How does a small protein grip a surface built largely from loops, where prolines and other nonpolar side chains lie among charged residues and backbone groups? It must cover the nonpolar parts while leaving the polar ones a partner or access to water. That is the problem posed by this site on a response regulator receiver domain-containing protein from Alphaproteobacteria.

Target sequence: MDMCDLVEEAGFEAVLARDADHAIAILTGRLDITIVFTDIDMPGSMNGLKLAAAIRERWPPIEIIITTAGLAPDLSSLPARAIFLPKPLVPDDAIRTLQTLAP

Starting minibinder, 78 residues: MSKPEYKFSIHKEEDYIDIFIFEKNKDSKYENSYKPYKWLRIKKDGKVDLYYPSIEKGEWEKEKTLTLEEAIEFIKSL

The predicted pose of the binder on its target:
Amino acid sequence: MDMCDLVEEAGFEAVLARDADHAIAILTGRLDITIVFTDIDMPGSMNGLKLAAAIRERWPPIEIIITTAGLAPDLSSLPARAIFLPKPLVPDDAIRTLQTLAP
Amino acid sequence: MSKPEYKFSIHKEEDYIDIFIFEKNKDSKYENSYKPYKWLRIKKDGKVDLYYPSIEKGEWEKEKTLTLEEAIEFIKSL
């Protein structure tokens, strides 16, 4: 599944981050990011859930989509307004979700 | 010479209503390209906090607190 293709098909510029630390660096320098799509199990110093919490704190307008191939998280552990999409991603559902979250 | 196109995202939470205001990037080749403009938080006491995207800090920062009437006038001016 190529996430960049889905993001661009939904009408957005795709910006890739290697890990959570790289994502934070990008977000600090690119205030025009409106949606963050993150896997729970990502490499680096923090997982996707901790990344989502940090984003909600520092950039409240950013919409957050969380995905995993593993067990679904407890929904109460997600930051406010975060959306969970289980893998495998259904392309039409992923695109629709991104488009719904566009301002 | 295009006029700004603003888009609003409104979220009602338990203790406040957030209004996020974006300006569309009309020069972008991407249909969904926006930059953040302002964020208004309407609180239960009737006061409205106004935030802006701080380039210096790389995150949102509170600008001031408005009365509800001032917030309405701000929105009408857009």

The structures and outcomes described here are a structural model's predictions, plausible but untested by experiment. Each round alters the best binder so far, called the parent, and is compared with it.

What happens in round 1, with tyrosine in place of Asn32 and leucine in place of Pro36? Asn32, in a loop, hydrogen-bonds to the backbone of target Ala10 and Gly11 and touches Phe12 and Ala102. Pro36, in strand 3, rests on target Leu31.

Result: Computed binding goes up, and both changes are kept. Tyr32 retains the backbone bond to target Gly11 and lies against Ala10, Phe12, Gln99 and Ala102. Leu36 touches target Ile62 and forms a backbone hydrogen bond with Leu31, around which binder Lys35, Pro53 and Ile55 now gather. Either tyrosine's broad ring or leucine's backbone NH, which proline lacks, could explain the gain.

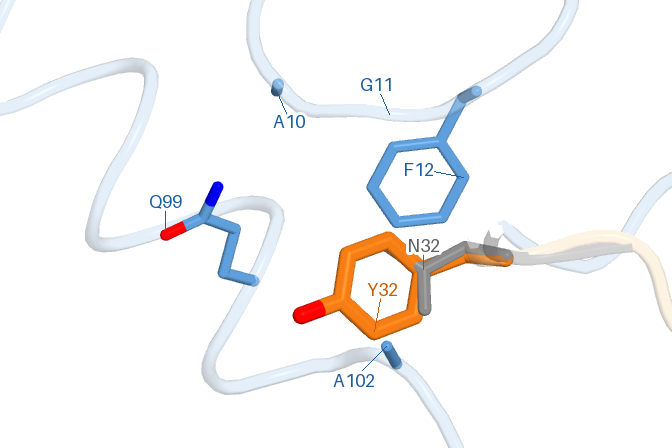
Tyrosine (orange) in place of Asn32 (gray), with target Ala10, Gly11, Phe12, Gln99 and Ala102 in blue. Here and below, any dashes link polar atoms that lie close in one sampled model; the discussion ignores those that don't recur across predictions.

How does round 2 fare, with glutamine in place of Glu31 and proline in place of Lys35? Loop residue Glu31 shares a backbone hydrogen bond with target Gly11, and Lys35, in strand 3, touches target Leu31.

Result: The design is predicted to bind far more weakly. Gln31 keeps its bond and Pro35 meets target Asp32, but Leu36 loses its backbone bond to target Leu31. Proline probably distorts the strand, though the changes are not tested separately.

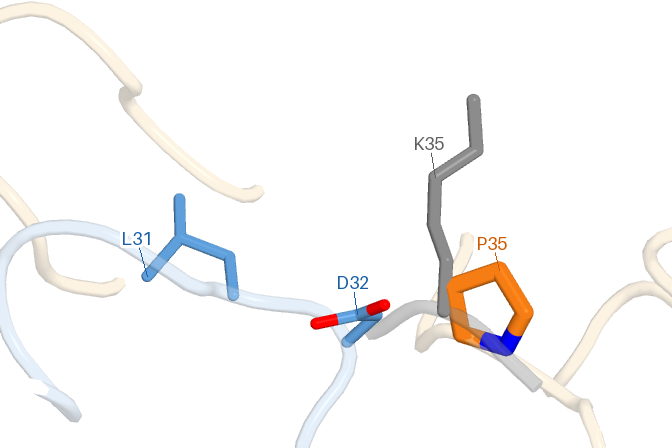
Proline in place of Lys35, with target Leu31 and Asp32.

What comes of methionine in place of Phe22 and isoleucine in place of Tyr34 in round 3? Phe22, in strand 2, sits against target Thr34, Pro61 and Pro103. Tyr34, in strand 3, also meets Pro103.

Result: The modelled interaction gets much weaker. Met22 reaches only target Pro103, Ile34 touches target Thr34 and Pro103, and Tyr32 loses target Gln99. The two aromatic rings may cover these prolines better than their replacements can.

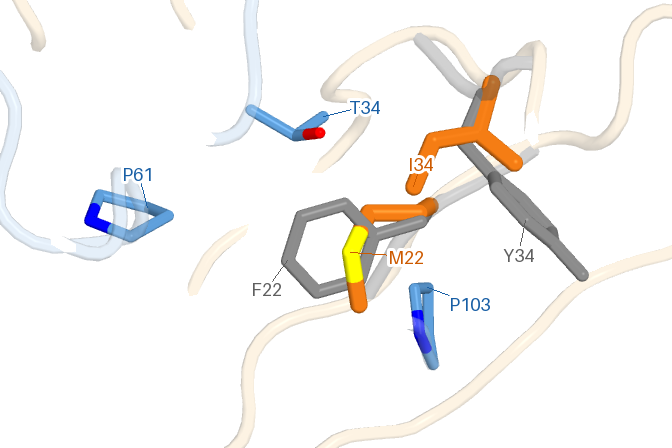
Methionine in place of Phe22 and isoleucine in place of Tyr34, with target Thr34, Pro61 and Pro103.

What does lysine in place of Ser9 do in round 4? This strand 1 serine only grazes target Glu63.

Result: Computed binding holds about level, and the parent stays. Lys9 forms a salt bridge with target Glu63 and a hydrogen bond to the backbone of Leu101. The cost of immobilizing a flexible charge and removing its water may cancel the benefit.

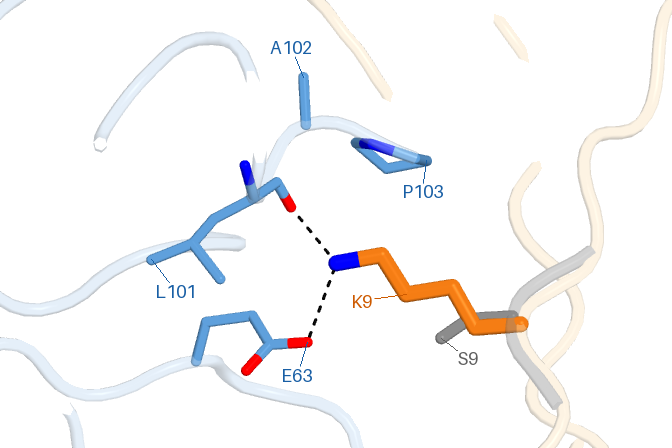
Lysine in place of Ser9, with target Glu63 and Leu101 to Pro103.

What follows in round 5 from serine in place of Gly58 and asparagine in place of Glu59, both in strand 5? The glycine backbone hydrogen-bonds to target Arg58 and Trp59, while Glu59 lies against Arg58 and forms a salt bridge with it.

Result: The predicted effect is negative. Ser58 touches target Thr28 and keeps only the bond to Arg58. Asn59 hardly reaches that arginine, and binder Trp60 loses its backbone bond to it. Either change may unsettle the strand's fit.

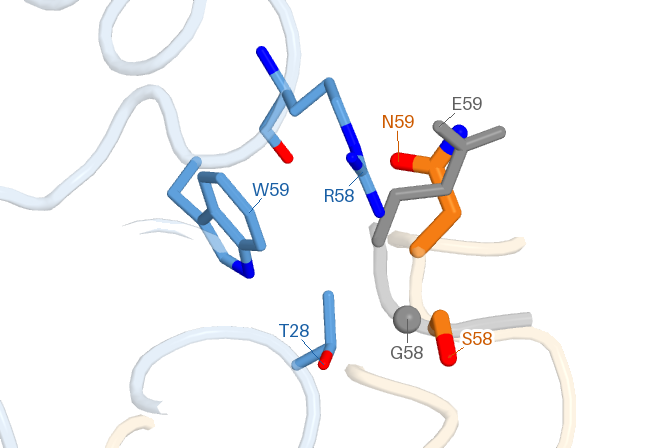
Serine in place of Gly58 and asparagine in place of Glu59, with target Thr28, Arg58 and Trp59.

What about leucine in place of Lys7 and phenylalanine in place of Gly58 in round 6? Lys7, in strand 1, touches target Pro103, and Gly58 bonds to target Arg58 and Trp59.

Result: Computed binding goes down sharply. Leu7 still meets target Pro103, and Phe58 spreads over target Thr28 to Leu31. However, binder Lys35 and Ile55 lose that leucine, and the backbone bonds to target Arg58 disappear. The bulky ring probably wins its contacts by displacing others.

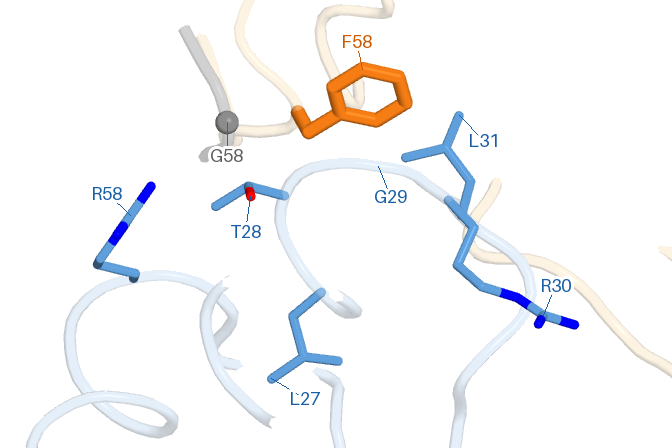
Phenylalanine in place of Gly58, with target Leu27 to Leu31 and Arg58.

How does arginine in place of Glu59 fare in round 7? The glutamate pairs with the positive charge of target Arg58.

Result: The design is predicted to bind more tightly and becomes the parent. Arg59 forms a salt bridge with target Glu57 and still lies against Arg58, although Gly58 loses its bond to target Trp59. Arginine's length seems to let it reach a new charged partner while staying beside the old one.

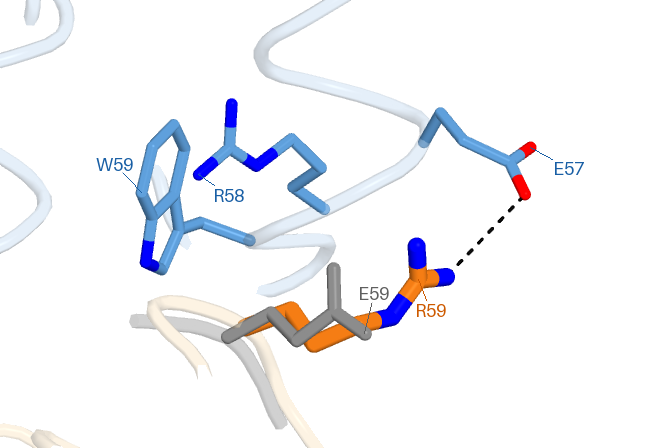
Arginine in place of Glu59, with target Glu57, Arg58 and Trp59.

What does round 8 show for lysine in place of Ser9 on this parent? The serine still only brushes target Glu63.

Result: The predicted effect is neutral. Lys9 reaches target Glu63, the Leu101 backbone and also Pro103, but these contacts bring no evident gain.

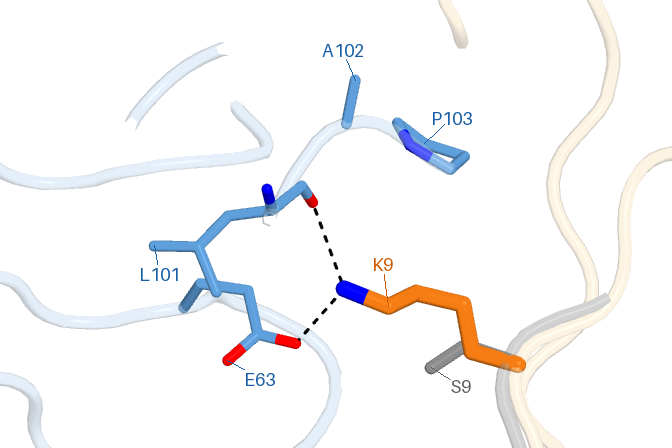
Lysine in place of Ser9, beside target Glu63, Leu101 and Pro103.

What happens with arginine in place of Lys7 and proline in place of Glu31 in round 9? Lys7 rests on target Pro103, and Glu31 has its backbone bond to target Gly11.

Result: The modelled interaction is about as strong as before, and neither change is kept. Arg7 adds a hydrogen bond to the backbone of target Pro103. Pro31 trades the bond to target Gly11 for simple contact, which suggests that this bond is dispensable.

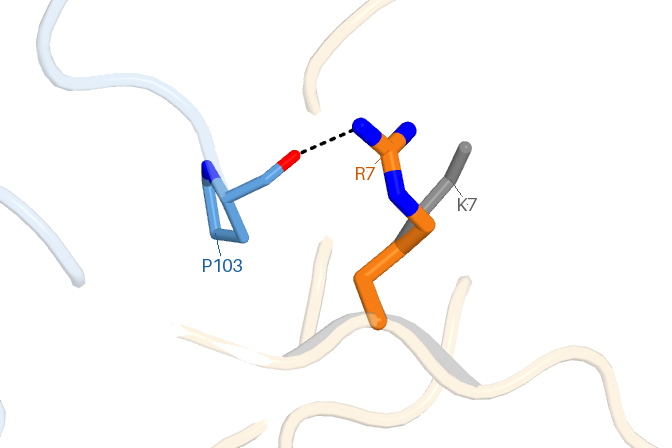
Arginine in place of Lys7, with target Pro103.

What does round 10 yield, with glutamate in place of Lys7? This reverses the charge of a side chain touching target Pro103.

Result: Computed binding scarcely moves. Glu7 touches the same proline, so charge appears to matter little here.

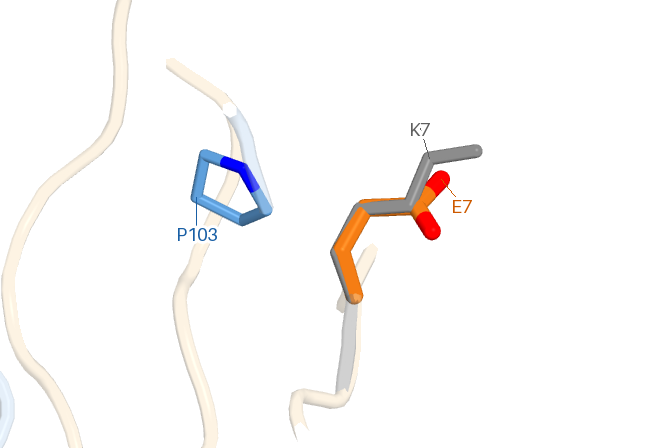
Glutamate in place of Lys7, with target Pro103.

How do arginine in place of Lys7 and lysine in place of Ser9 combine in round 11? Lys7 contacts target Pro103, and Ser9 skims target Glu63.

Result: The design is predicted to bind about as tightly as the parent, which stays. Both new residues touch target Pro103, and Lys9 again bonds to target Glu63 and Leu101. Extra polar contacts from strand 1 seem to be worth little.

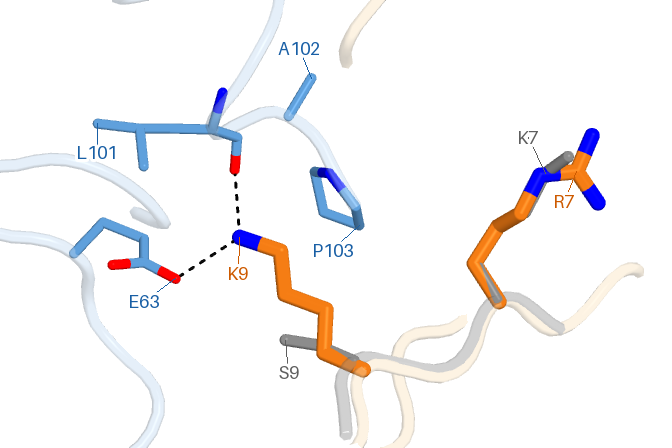
Arginine in place of Lys7 and lysine in place of Ser9, with target Glu63, Leu101 and Pro103.

What about isoleucine in place of Phe22 and histidine in place of Tyr34 in round 12? Both old rings meet target Pro103, and Phe22 also covers target Thr34 and Pro61.

Result: Computed binding goes down. Each new residue touches only target Pro103, while Leu36 picks up target Thr34 and Pro61. That rearrangement apparently cannot make up for the smaller side chains.

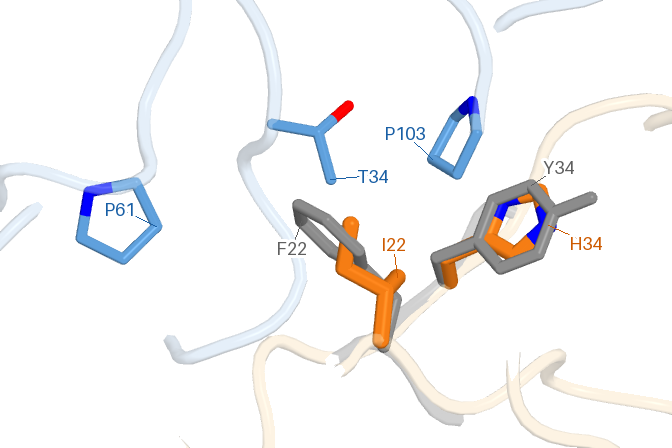
Isoleucine in place of Phe22 and histidine in place of Tyr34, with target Thr34, Pro61 and Pro103.

What comes of proline in place of Glu31 and lysine in place of Ser77 in round 13? Glu31 bonds to target Gly11, whereas Ser77, in the binder's helix, has no lasting contact with the target.

Result: Predicted binding is essentially unchanged, and neither change is kept. Pro31 again rests on target Gly11, and Lys77 stays out of the interface.

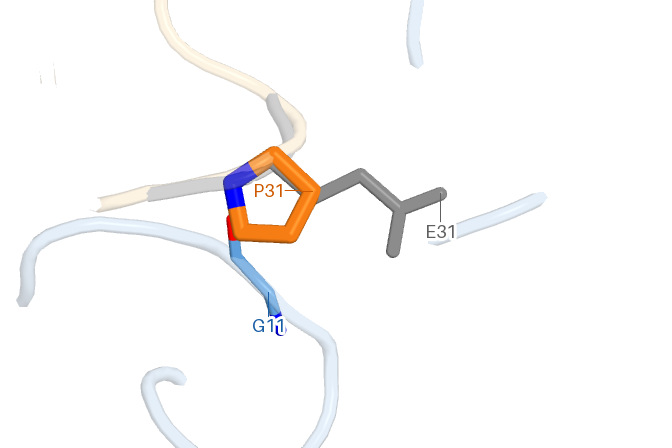
Proline in place of Glu31, with target Gly11.

How does round 14 fare, with proline in place of Glu31 and phenylalanine in place of Trp60? Glu31 bonds to target Gly11. Trp60, in strand 5, shares a backbone bond with target Arg58 and lies against Trp59, Pro60 and Pro61.

Result: The modelled interaction gets stronger, and both changes pass into the parent. Phe60 keeps the tryptophan's contacts, while Pro31 and now binder Tyr30 touch target Gly11. Since earlier pairings with Pro31 are neutral, the smaller ring is the likelier cause, though its contacts do not show why.

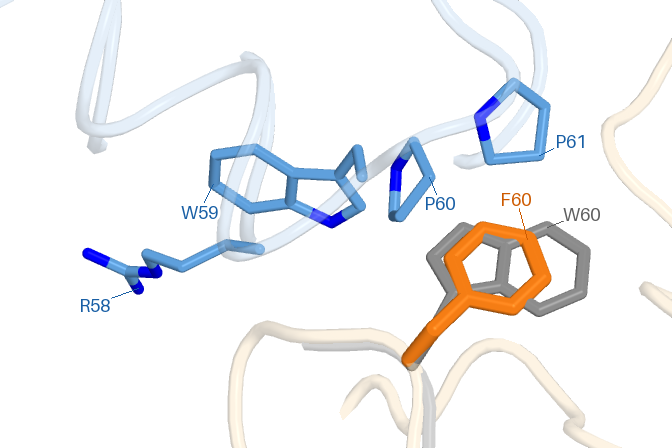
Phenylalanine in place of Trp60, with target Arg58, Trp59, Pro60 and Pro61.

What follows from glutamine in place of Lys7 and valine in place of Ile55 in round 15? Lys7 touches target Pro103, and Ile55, in a loop, touches target Leu31.

Result: Computed binding stays about the same. Both contacts survive, so a slightly smaller nonpolar group seems adequate beside target Leu31.

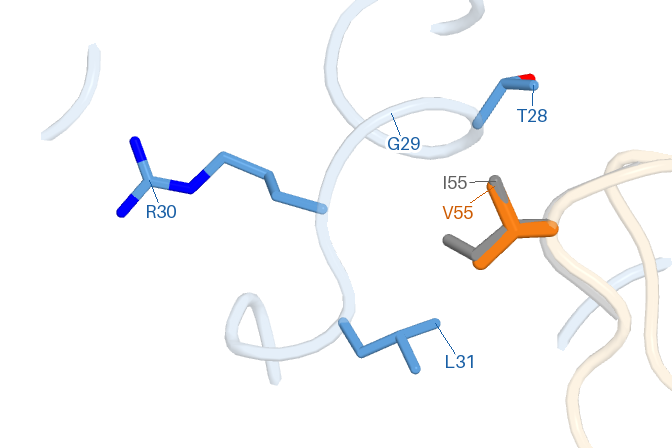
Valine in place of Ile55, with target Thr28 to Leu31.

What does lysine in place of Ser9 do in round 16? In this parent the serine makes no consistent contact with the target.

Result: The predicted effect is again neutral, and serine stays. Lys9 bonds to target Glu63 and Leu101 as before, perhaps only replacing interactions with water.

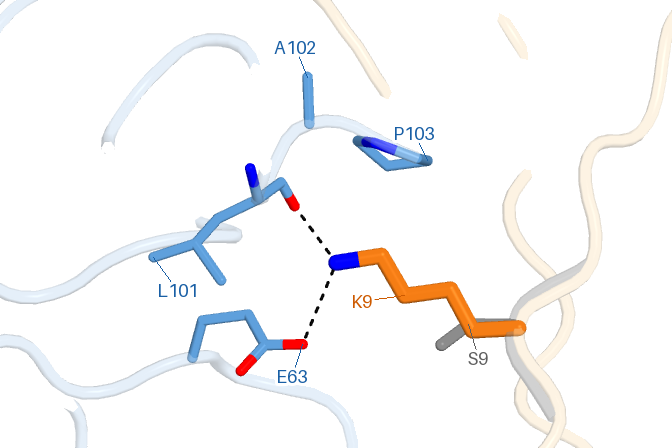
Lysine in place of Ser9, near target Glu63 and Leu101.

What happens with lysine in place of Tyr34 in round 17? The tyrosine lies against target Pro103.

Result: The predicted effect is strongly negative. Lys34 touches target Thr34 and Pro103 and even hydrogen-bonds to the proline's backbone, but Tyr30 loses target Gly11 and Tyr32 loses target Gln99. This lone change shows that position 34 matters, probably because its ring both covers the proline and supports the neighboring binder loop.

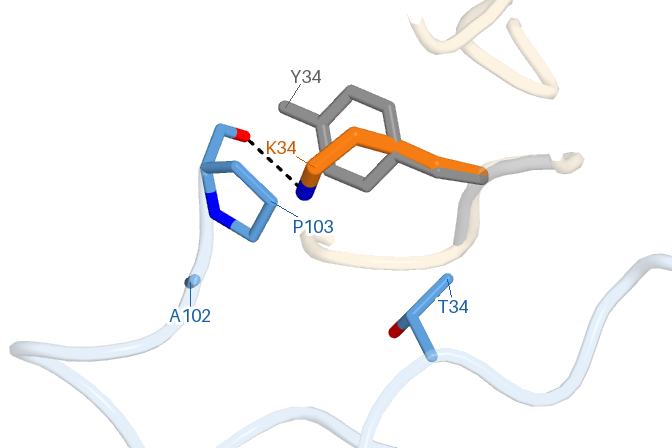
Lysine in place of Tyr34, with target Thr34, Ala102 and Pro103.

What about aspartate in place of Ser9 and arginine in place of Lys35 in round 18? Ser9 has no regular target partner, and Lys35 now only grazes target Leu31 and Asp32.

Result: The modelled interaction holds steady, and the parent stays. Asp9 sits near the like charge of target Glu63, and Arg35 remains as marginal as the lysine. Both positions are probably open to water.

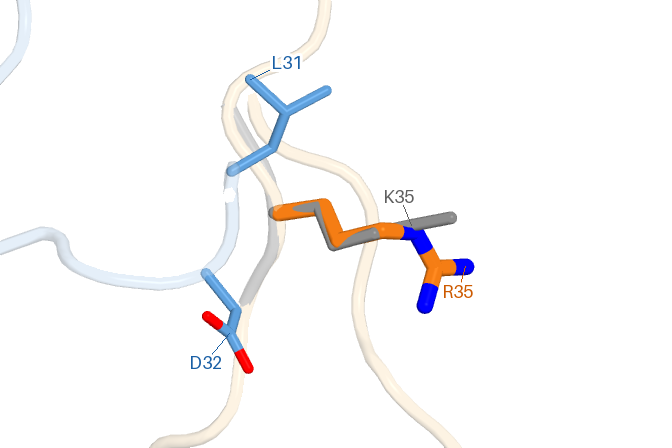
Arginine in place of Lys35, with target Leu31 and Asp32.

Which design is best overall? It comes from round 14, carries Pro31, Tyr32, Leu36, Arg59 and Phe60, and is predicted to bind far more tightly than the start, through a confidently modelled interface.

Final sequence: MSKPEYKFSIHKEEDYIDIFIFEKNKDSKYPYSYKLYKWLRIKKDGKVDLYYPSIEKGRFEKEKTLTLEEAIEFIKSL

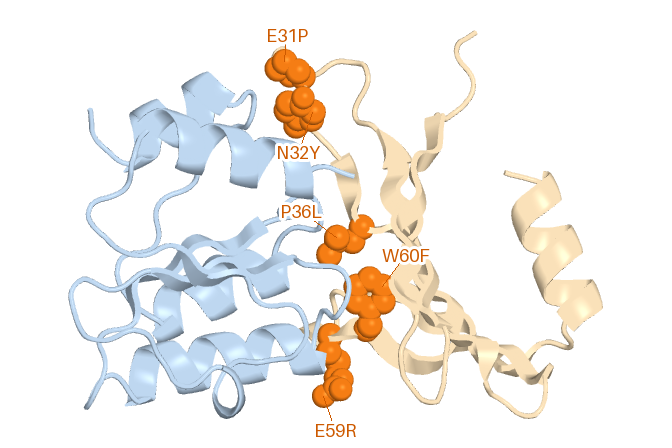
The final complex, with the target pale blue, the binder pale orange and the changed side chains as orange spheres.

What does this target want from a binder? The predictions favor aromatic rings over its prolines: Phe22 and Tyr34 around target Pro103, and Phe60 against target Trp59, Pro60 and Pro61, alongside the binder's unvaried Phe20 and Trp39. They favor Tyr32 across target Ala10 to Phe12 together with Leu36, whose backbone bonds to target Leu31. In strand 5 they favor glycine at 58 and an arginine at 59 that reaches target Glu57.

The predictions argue against lysine at binder position 34 and, on the evidence of paired changes, against smaller replacements at 22 and 34, proline at 35 and a side chain at 58. Positions 7 and 9 accept either charge, and added salt bridges or hydrogen bonds there bring no computed gain.